Designing an antibody Fv against a BolA family regulator

The binder covers a helical stretch of the target, along with neighbouring loop and strand residues. That surface mixes positively charged side chains with hydrophobic ones, and belongs to a BolA family transcriptional regulator from an unclassified Qipengyuania.

Target sequence: MPMAANDIVEAITSALPGAEVEMRDLAGDNDHWAAKVTAPQFAGKSRVQQHKMVYDALGGRMGGELHALQLTTQAPN

Starting binder: VH: QVQLVQSGAELKKPGSSVKVSCKASGYTFTDSDMNWVKQAPGQGLEWIGRIDPGNGGTHYNQDFKDKATLTVDKSTNTAYMELSSLRSEDTAVYYCARQDQFKLGDWGQGTLVTVSS VL: DIQMTQSPSTLSASVGDRVTITCKASENIEKFLSWYQQKPGKAPKLLIYGASILQTGVPSRFSGSGSGTDFTLTISSLQPDDFATYYCGQILDEPLTFGQGTKVEVK

The predicted pose of the binder on its target:
């Protein structure tokens, strides 16, 4: 079942307090998303670890619905 | 349409150094870590390290900490790996590989570095 | 460091055979396991990531399974293009580490 953008943002920000999430609809279909996540919890972590924290926030689903999520992560300045 | 294009083969003498380039296109260079991998002749794959092009941050395999130096040039979307104090066991093909989420999906064509007397 | 052990080291097979290659991690790597194919003189090509997810453009005769420490790559019906060396690799923790490779060659 596809997740709405608002549901993705809520899941991430609930799991990573203080995270800022920028969403973009890749195909105009409310189904395929690019997310840019900036979170203080990413400081000192590799990109893989940062991505894992986001995927865990979304229920640990690397295939299926999350297969279509294009993810960029960074620590705050 | 992601492309990683590496510099050409190098023939070097022991004690010298070499700098291998990896020019990236087809994605936002600063959004993905760039990894470097060694493959000695007839051998498997050995991770050298990675660099975050956004902030220049690096992490090296301990076996390469005194051998390899990773840098980037954001203005040309190019990653570099310098190998110092070359020895015969440094003879290998060296690959750059883009990390995108949980995969190394995009690889350069490889650069053969040959070290001989 | 997480050690990756592949078996077998070499496998002789014929076109049409079902081929199975295994990979064992020294620590729990969840599903953060990739499979690569490499032909002589070429870069490794990603086949599977996340233990079981096919990379775009990879034929469906390739499949992966496993989680934790034990992983399997299966080629359901070997084709002439599949004679190559295969590597597993983990991407959970740095240093990234690879299995020693499995050469699939003509019987």
């Amino acid at each position: 079942m596809p997740m709405a953008a608002n549901d993705i943002v809520e899941a991430i920000t609930s799991a990573l307090p203080g995270a800022e999430v920028e969403m973009r609809d890749l195909a105009g279909d409310n189904d395929h998303w690019a997310a840019k996540v900036t979170a203080p919890q990413f400081a000192g972590k590799s990109r893989v670890q940062q991505h894992k924290m986001v995927y865990d926030a979304l229920g640990g689903r690397m295939g299926g619905e999350l297969h279509a999520l294009q993810l960029t992560t960074q620590a705050p300045n | 349409q992601v492309q990683l294009v590496q510099s050409g083969a190098e023939l070097k003498k022991p004690g010298s150094s070499v700098k291998v380039s990896c020019k990236a296109s087809g994605y936002t260079f600063t959004d993905s870590d760039m990894n470097w991998v060694k493959q000695a002749p007839g051998q498997g794959l050995e991770w050298i390290g990675r660099i975050d092009p956004g902030n220049g941050g690096t992490h090296y395999n301990q076996d390469f900490k005194d051998k390899a130096t990773l840098t980037v040039d954001k203005s040309t979307n190019t990653a570099y790996m310098e190998l110092s104090s070359l020895r015969s066991e440094d003879t290998a093909v060296y690959y750059c590989a883009r990390q995108d989420q949980f995969k190394l999906g995009d690889w350069g064509q490889g650069t053969l570095v040959t070290v001989s007397s | 460091d997480i050690q990756m052990t592949q078996s077998p080291s070499t496998l002789s097979a014929s076109v049409g055979d079902r081929v199975t290659i295994t990979c064992k991690a020294s620590e729990n790597i969840e599903k953060f396991l990739s499979w690569y194919q490499q032909k002589p003189g070429k870069a490794p090509k990603l086949l599977i990531y996340g233990a079981s997810i096919l990379q775009t453009g990879v034929p469906s005769r390739f499949s992966g399974s496993g989680s934790g420490t034990d992983f399997t790559l299966t080629i359901s019906s070997l084709q002439p293009d599949d004679f190559a060396t295969y590597y597993c690799g983990q991407i959970l923790d740095e240093p990234l580490t690879f299995g020693q490779g499995t050469k699939v060659e003509v019987k």

All structures and binding outcomes here are computed, and none is measured. H: and L: mark the binder's heavy and light chains, each numbered sequentially; residues without a prefix are the target's. Each round makes several swaps in the parent sequence, the best design so far.

1. Say we swap H:glutamine 101 to glycine, H:phenylalanine 102 to methionine and L:glutamate 30 to aspartate. Does predicted binding gain, lose or hold? It loses, and the parent stays. H:Gln101 lies against His51 and Leu71, whereas glycine only grazes His51. H:Phe102 contacts His51, Lys52, Tyr55 and Met62, but methionine keeps just Tyr55. The shorter L:Asp30 gives up a salt bridge to Lys52 and sits near the like-charged Asp56.

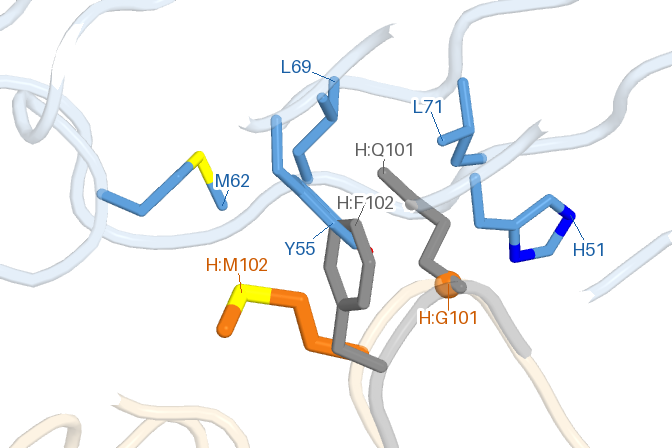
H:Phe102 to methionine and H:Gln101 to glycine near His51 and Tyr55, with the old binder overlaid on the new pose; old side chains are gray, new ones orange and target residues blue. Each close-up shows one of several predicted models, with close polar atoms joined by dashes; the text counts only contacts that most of the models share.

2. Should we prioritize H:glutamine 99 to asparagine, H:glutamine 101 to glycine and L:glutamate 30 to aspartate? Yes, predicted binding rises, and this becomes the parent sequence. The contacts do not explain why: H:Asn99 and H:Gly101 only brush the helix, L:Asp30 loses the Lys52 salt bridge, and H:Phe102 leaves Met62. Two swaps are shared with round 1, so the difference lies in taking H:Asn99, keeping H:Phe102, or both.

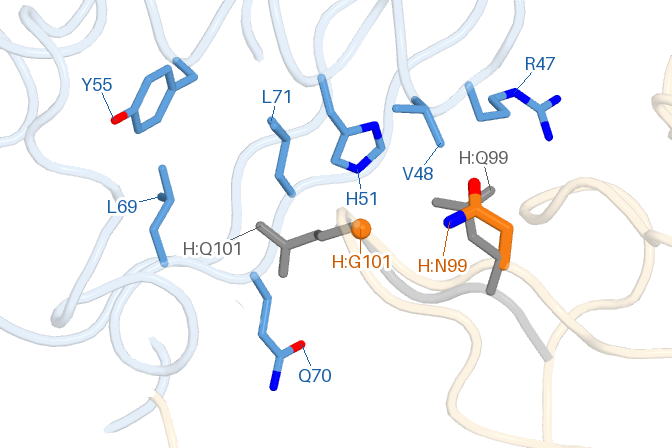
H:Gln101 to glycine and H:Gln99 to asparagine, with Arg47, Val48 and His51.

3. Claim: swapping H:serine 32 to tyrosine, L:isoleucine 91 to tyrosine and L:leucine 92 to phenylalanine makes a better binder. Agree? Disagree; predicted binding is far worse, and the model cannot place the binder reliably. The original residues sit beside Arg47, Val48 and Lys52, respectively, and three aromatic rings may overcrowd that space.

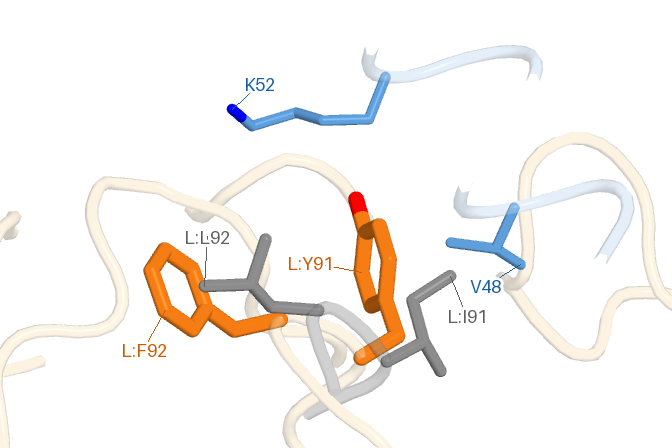
L:Leu92 to phenylalanine and L:Ile91 to tyrosine near Val48 and Lys52, overlaid on the parent's pose.

4. Would H:asparagine 99 to glutamine, H:glycine 101 to glutamine and L:isoleucine 29 to valine change binding? Yes, it is predicted to weaken. H:Gln101 rests on His51 and hydrogen-bonds to Tyr55 and the Leu69 backbone, while H:99 still skims Arg47 and Val48, and L:29 stays out of contact. The added bonds do not account for a loss, though restoring both glutamines and losing fits round 2.

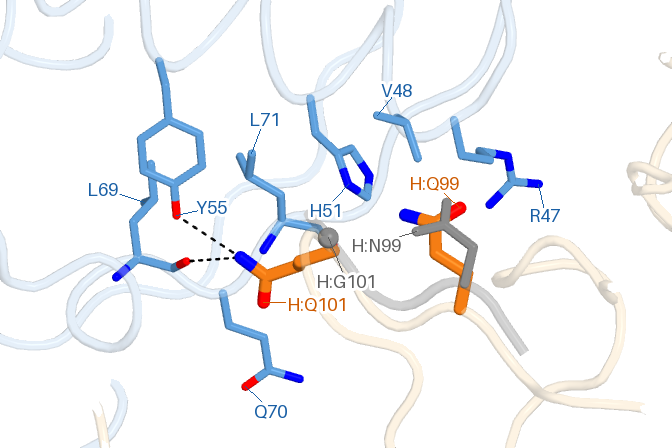
H:Gly101 and H:Asn99 to glutamine, with Arg47, His51, Tyr55 and Leu69.

5. Suppose we introduce H:glycine 101 to serine and L:glutamate 94 to lysine. Gain, loss or no change? A large predicted loss, with no dependable binding position. L:Glu94 lies by Ser46, and reversing its charge may be unwelcome on this positive surface. Serine could also restrict a loop shape that glycine allows near His51.

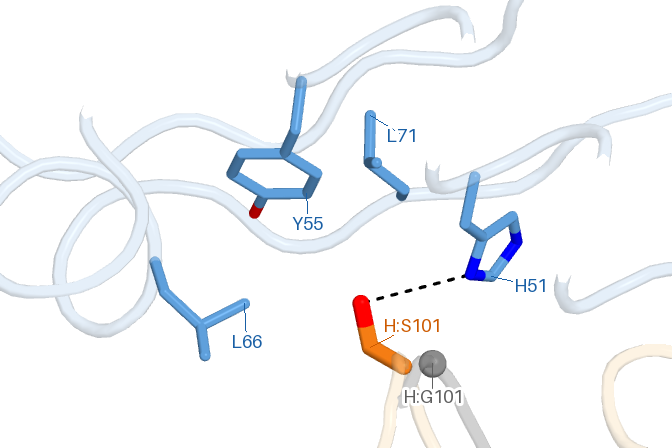
H:Gly101 to serine, with His51, Tyr55, Leu66 and Leu71.

6. Is a variant with H:serine 32 to asparagine, H:arginine 50 to lysine and L:phenylalanine 32 to aspartate worth prioritizing? No, predicted binding falls sharply and the docking becomes uncertain. In the parent, H:Ser32 grazes Arg47, H:Arg50 leans on Ser46 and L:Phe32 lies against Lys52. Lysine keeps arginine's charge without its flat tip, and aspartate removes a broad nonpolar face; either may matter.

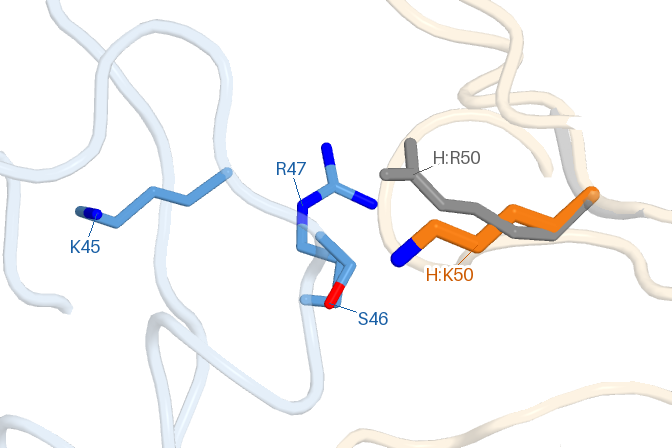
H:Arg50 to lysine near Lys45, Ser46 and Arg47, overlaid on the parent's pose.

7. Claim: H:aspartate 52 to phenylalanine with H:glycine 101 to glutamine beats the parent. Agree? Disagree; it is predicted to bind worse. H:Phe52 touches Arg47 but cannot replace the salt bridge, and H:Gln101 meets His51. The binder shifts, gaining light-chain contacts with Ser46 and Gln49, but H:Thr30 loses its hydrogen bond to Arg47 and H:Arg50 moves from Ser46 toward that like-charged residue. Poorer charge pairing is a plausible cause.

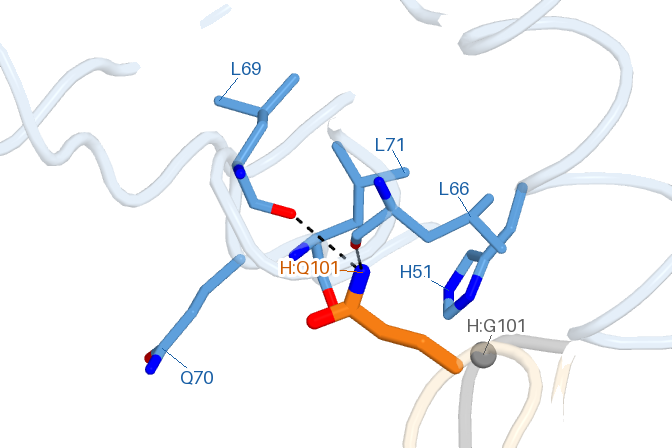
H:Gly101 to glutamine, with His51, Leu69 and Leu71.

8. Would the binder behave differently with H:aspartate 52, H:phenylalanine 102 and L:aspartate 30 each swapped to tryptophan? Yes, it is predicted to bind far more weakly. H:Trp52 trades the Arg47 salt bridge for contact with Arg47 and Gln74. H:Trp102 hydrogen-bonds to His51 and reaches Leu71 but leaves Val48, Lys52 and Tyr55, while L:Trp30 settles against Lys52. Extra bulk seems a poor substitute for the lost charge pair.

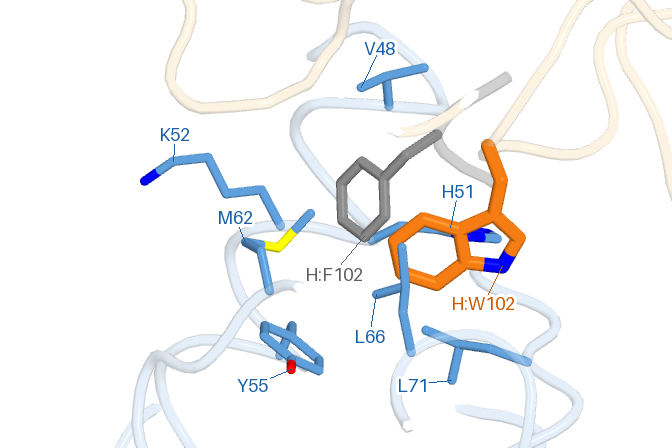
H:Phe102 to tryptophan, with Val48, His51, Lys52, Tyr55 and Leu71.

9. Say we make H:aspartate 33 to tyrosine, H:glycine 101 to phenylalanine and L:glutamate 94 to serine. Gain, loss or neither? A heavy predicted loss, without a trustworthy complex. H:Asp33 holds Arg47 through both a salt bridge and a hydrogen bond to its backbone. Tyrosine cannot supply that charge, and a ring at H:101 may crowd His51.

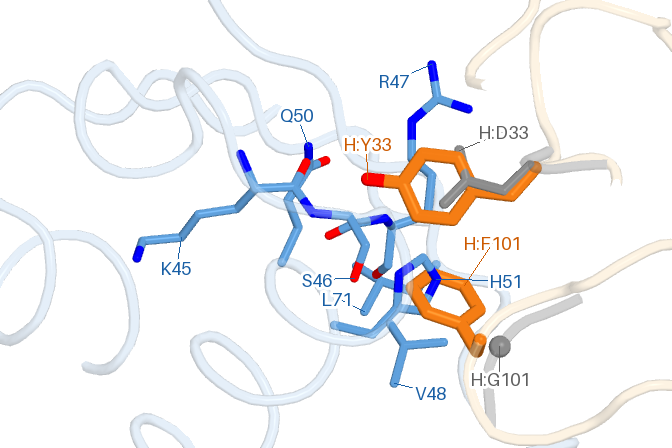
H:Gly101 to phenylalanine and H:Asp33 to tyrosine near Arg47 and His51, overlaid on the parent's pose.

10. Should we prioritize H:threonine 30 to arginine, H:aspartate 31 to glutamate and L:phenylalanine 32 to proline? Yes, predicted binding improves, and all three carry forward. H:Arg30 keeps the backbone hydrogen bond to Arg47, despite nearing the positive Lys36. H:Glu31 keeps Thr72 but drops its Arg47 bond. Proline gives up Lys52, which now forms a salt bridge with L:Asp30, and H:Arg50 gains a hydrogen bond to the Gly44 backbone. These indirect gains may outweigh the losses.

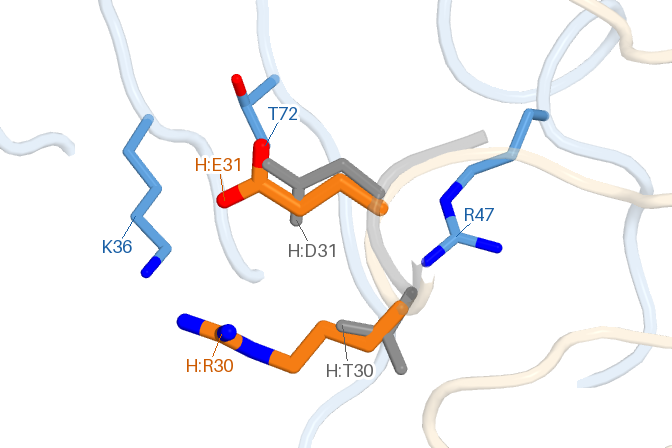
H:Asp31 to glutamate and H:Thr30 to arginine, with Lys36, Arg47 and Thr72.

11. Claim: H:aspartate 52 to arginine, H:glycine 101 to leucine and H:phenylalanine 102 to histidine improve binding. Agree? Disagree; the prediction is much worse and the binder's placement is unresolved. H:Arg52 would face Arg47 with the same charge, a likely penalty. Leucine also adds bulk beside His51, and histidine makes the ring against Val48 and Tyr55 more polar.

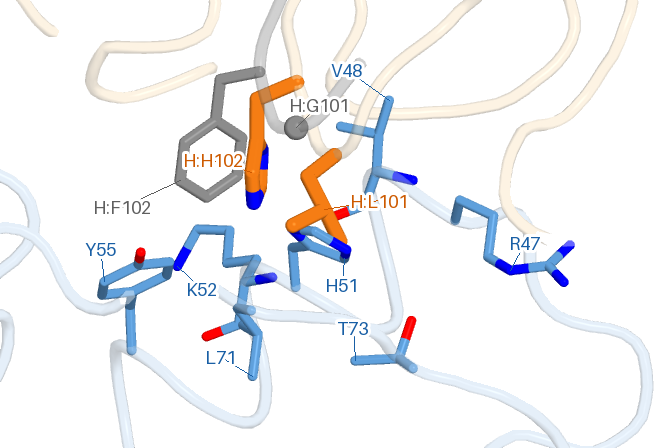
H:Phe102 to histidine and H:Gly101 to leucine near Val48, His51 and Tyr55, overlaid on the parent's pose.

12. Would H:arginine 50 to threonine and L:isoleucine 91 to valine make any difference? Yes, predicted binding is far weaker. Threonine loses both Gly44 and Ser46, and valine scarcely reaches Val48. The binder moves, so L:Asp30 leaves Lys52 for Tyr55 and H:Phe102 comes off Val48. Both shortened side chains probably help hold the parent's orientation, though their effects are not separated.

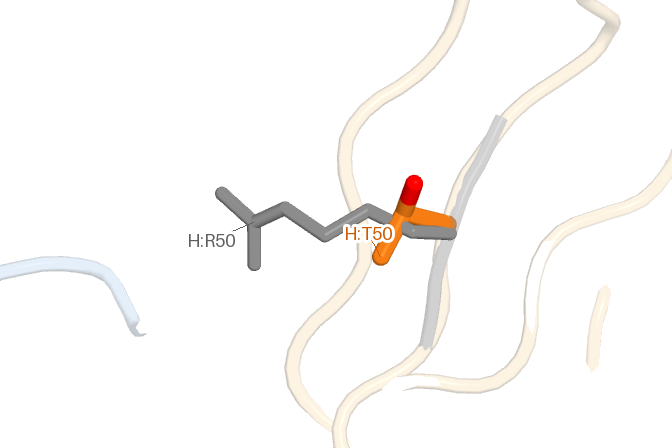
H:Arg50 to threonine, with the old binder overlaid on the new pose and no target residue near enough to draw.

13. Suppose we swap H:arginine 30 to leucine, L:tyrosine 49 to leucine and L:isoleucine 53 to valine. Gain, loss or no change? A large predicted loss. H:Leu30 keeps the backbone bond to Arg47 and removes the like charge near Lys36. Framework position L:49 makes no lasting contact either way, and L:Val53 merely brushes His67. The damage may be indirect, since the H:Arg50 bond to Gly44 and the L:Asp30 bridge to Lys52 both disappear.

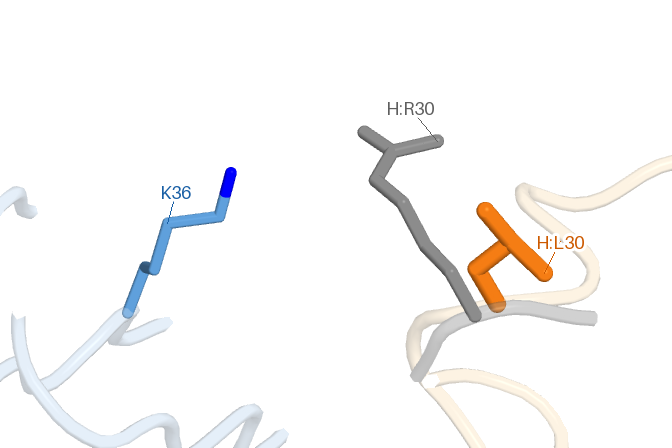
H:Arg30 to leucine, with Lys36.

14. Does a variant with H:asparagine 99 to aspartate, L:tyrosine 49 to isoleucine and L:glutamate 94 to tyrosine deserve priority? No, predicted binding drops steeply and no arrangement is convincing. The parent's contacts explain little: H:Asn99 skims Arg47 and Val48, L:Glu94 skims Ser46 and Gln49, and L:Tyr49 has no stable target partner. These residues may instead support the binder's shape or charge balance.

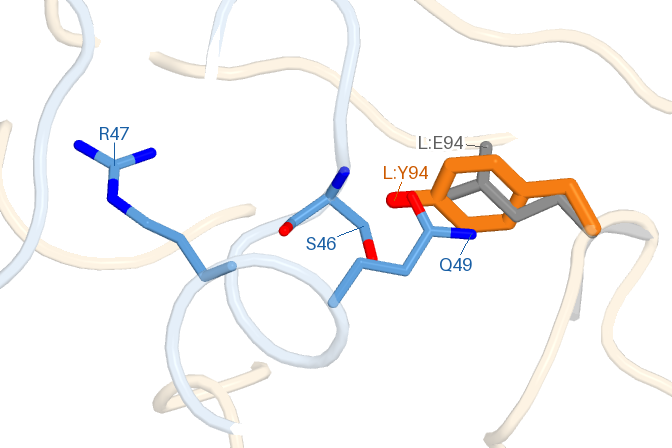
L:Glu94 to tyrosine near Ser46, Arg47 and Gln49, overlaid on the parent's pose.

15. Claim: H:glutamate 31 to threonine, H:asparagine 99 to phenylalanine and L:isoleucine 53 to glycine give a better binder. Agree? Disagree; predicted binding is far worse, and the modelled complex is unreliable. Threonine removes an acid that rests on Thr72, and phenylalanine may be too large beside Arg47 and Val48. L:Ile53 has no regular contact to lose.

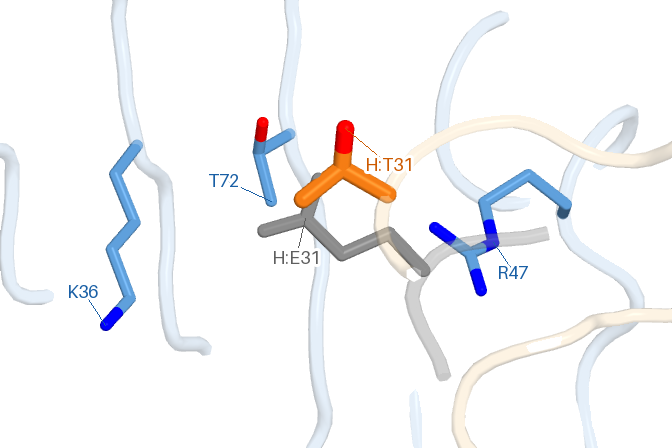
H:Glu31 to threonine, with Lys36, Arg47 and Thr72.

16. Would H:phenylalanine 102 to methionine and L:proline 32 to phenylalanine alter binding? Yes, it is predicted to strengthen, giving a new parent sequence. Methionine only grazes Val48 and His51, giving up Lys52 and Tyr55. The restored L:Phe32 covers Val48 and Lys52, while L:Asp30 loses its salt bridge and L:Leu92 leaves Val48. One ring may be taking over from the other, which could explain why H:Met102 appears in both this gain and round 1's loss, where the surrounding residues differ.

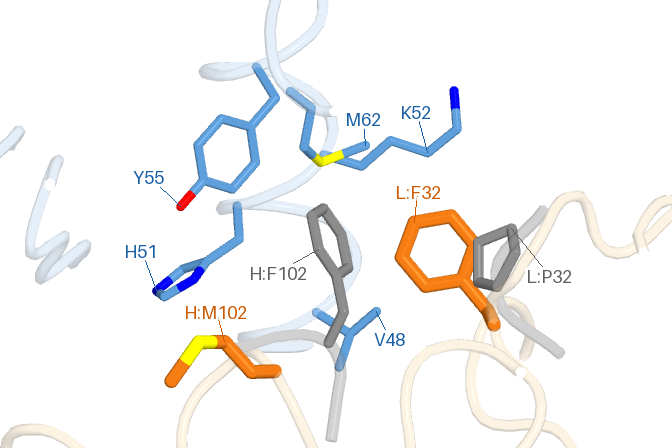
H:Phe102 to methionine and L:Pro32 to phenylalanine, with Val48, His51, Lys52 and Tyr55.

17. Say we introduce H:aspartate 33 to isoleucine, H:aspartate 100 to proline and L:phenylalanine 32 to glutamate. Gain, loss or neither? A large predicted loss, with the binder's position left in doubt. Isoleucine cannot form the Arg47 salt bridge, glutamate removes the ring covering Val48 and Lys52, and proline may distort the loop near Arg47 and His51.

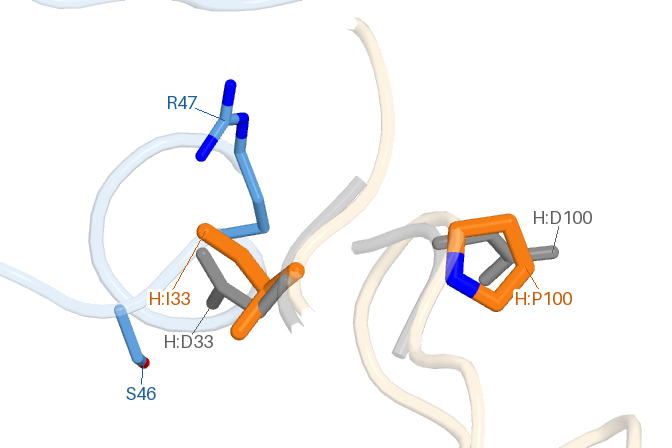
H:Asp33 to isoleucine and H:Asp100 to proline near Ser46 and Arg47, overlaid on the parent's pose.

The best design comes from round 16, with a confidently modelled interface and far better predicted binding than the start. It carries H:Arg30, H:Glu31, H:Asn99, H:Gly101, H:Met102 and L:Asp30.

Final binder: VH: QVQLVQSGAELKKPGSSVKVSCKASGYTFRESDMNWVKQAPGQGLEWIGRIDPGNGGTHYNQDFKDKATLTVDKSTNTAYMELSSLRSEDTAVYYCARNDGMKLGDWGQGTLVTVSS VL: DIQMTQSPSTLSASVGDRVTITCKASENIDKFLSWYQQKPGKAPKLLIYGASILQTGVPSRFSGSGSGTDFTLTISSLQPDDFATYYCGQILDEPLTFGQGTKVEVK

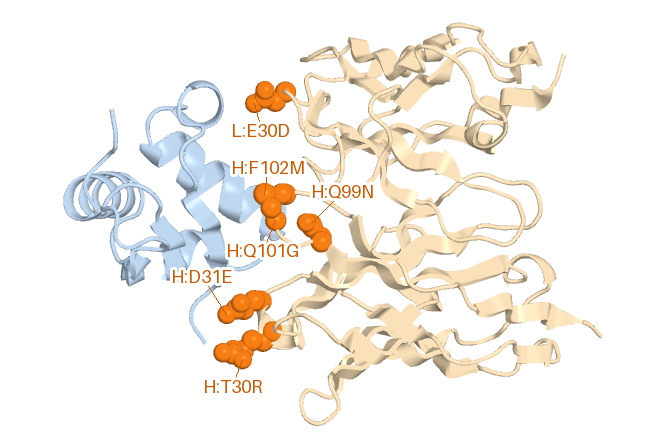
The final complex, with the target pale blue, the binder pale orange and side chains that differ from the start as orange spheres.

No swap is tested alone, so these preferences are inferred from combinations. The predictions favor surrounding Arg47 with acids at H:33 and H:52 and backbone hydrogen bonds from H:30 and H:31. Glutamate at H:31 also pairs with Lys36 in the final model, and the long H:Arg50 reaches Gly44 and Ser46. Val48 and the nonpolar stem of Lys52 suit hydrophobic partners: L:Phe32, L:Ile91 and L:Leu92. Beside the helix, the predictions favor asparagine at H:99 and glycine at H:101, whose backbone bonds to His51, while the choice at H:102 seems to depend on its neighbours.

They disfavor removing the acids around Arg47, enlarging H:101, shortening H:Arg50 or putting an acid at L:32. Every variant that replaces L:Glu94 or L:Tyr49 also fares far worse, so a residue with little target contact is not necessarily free to change.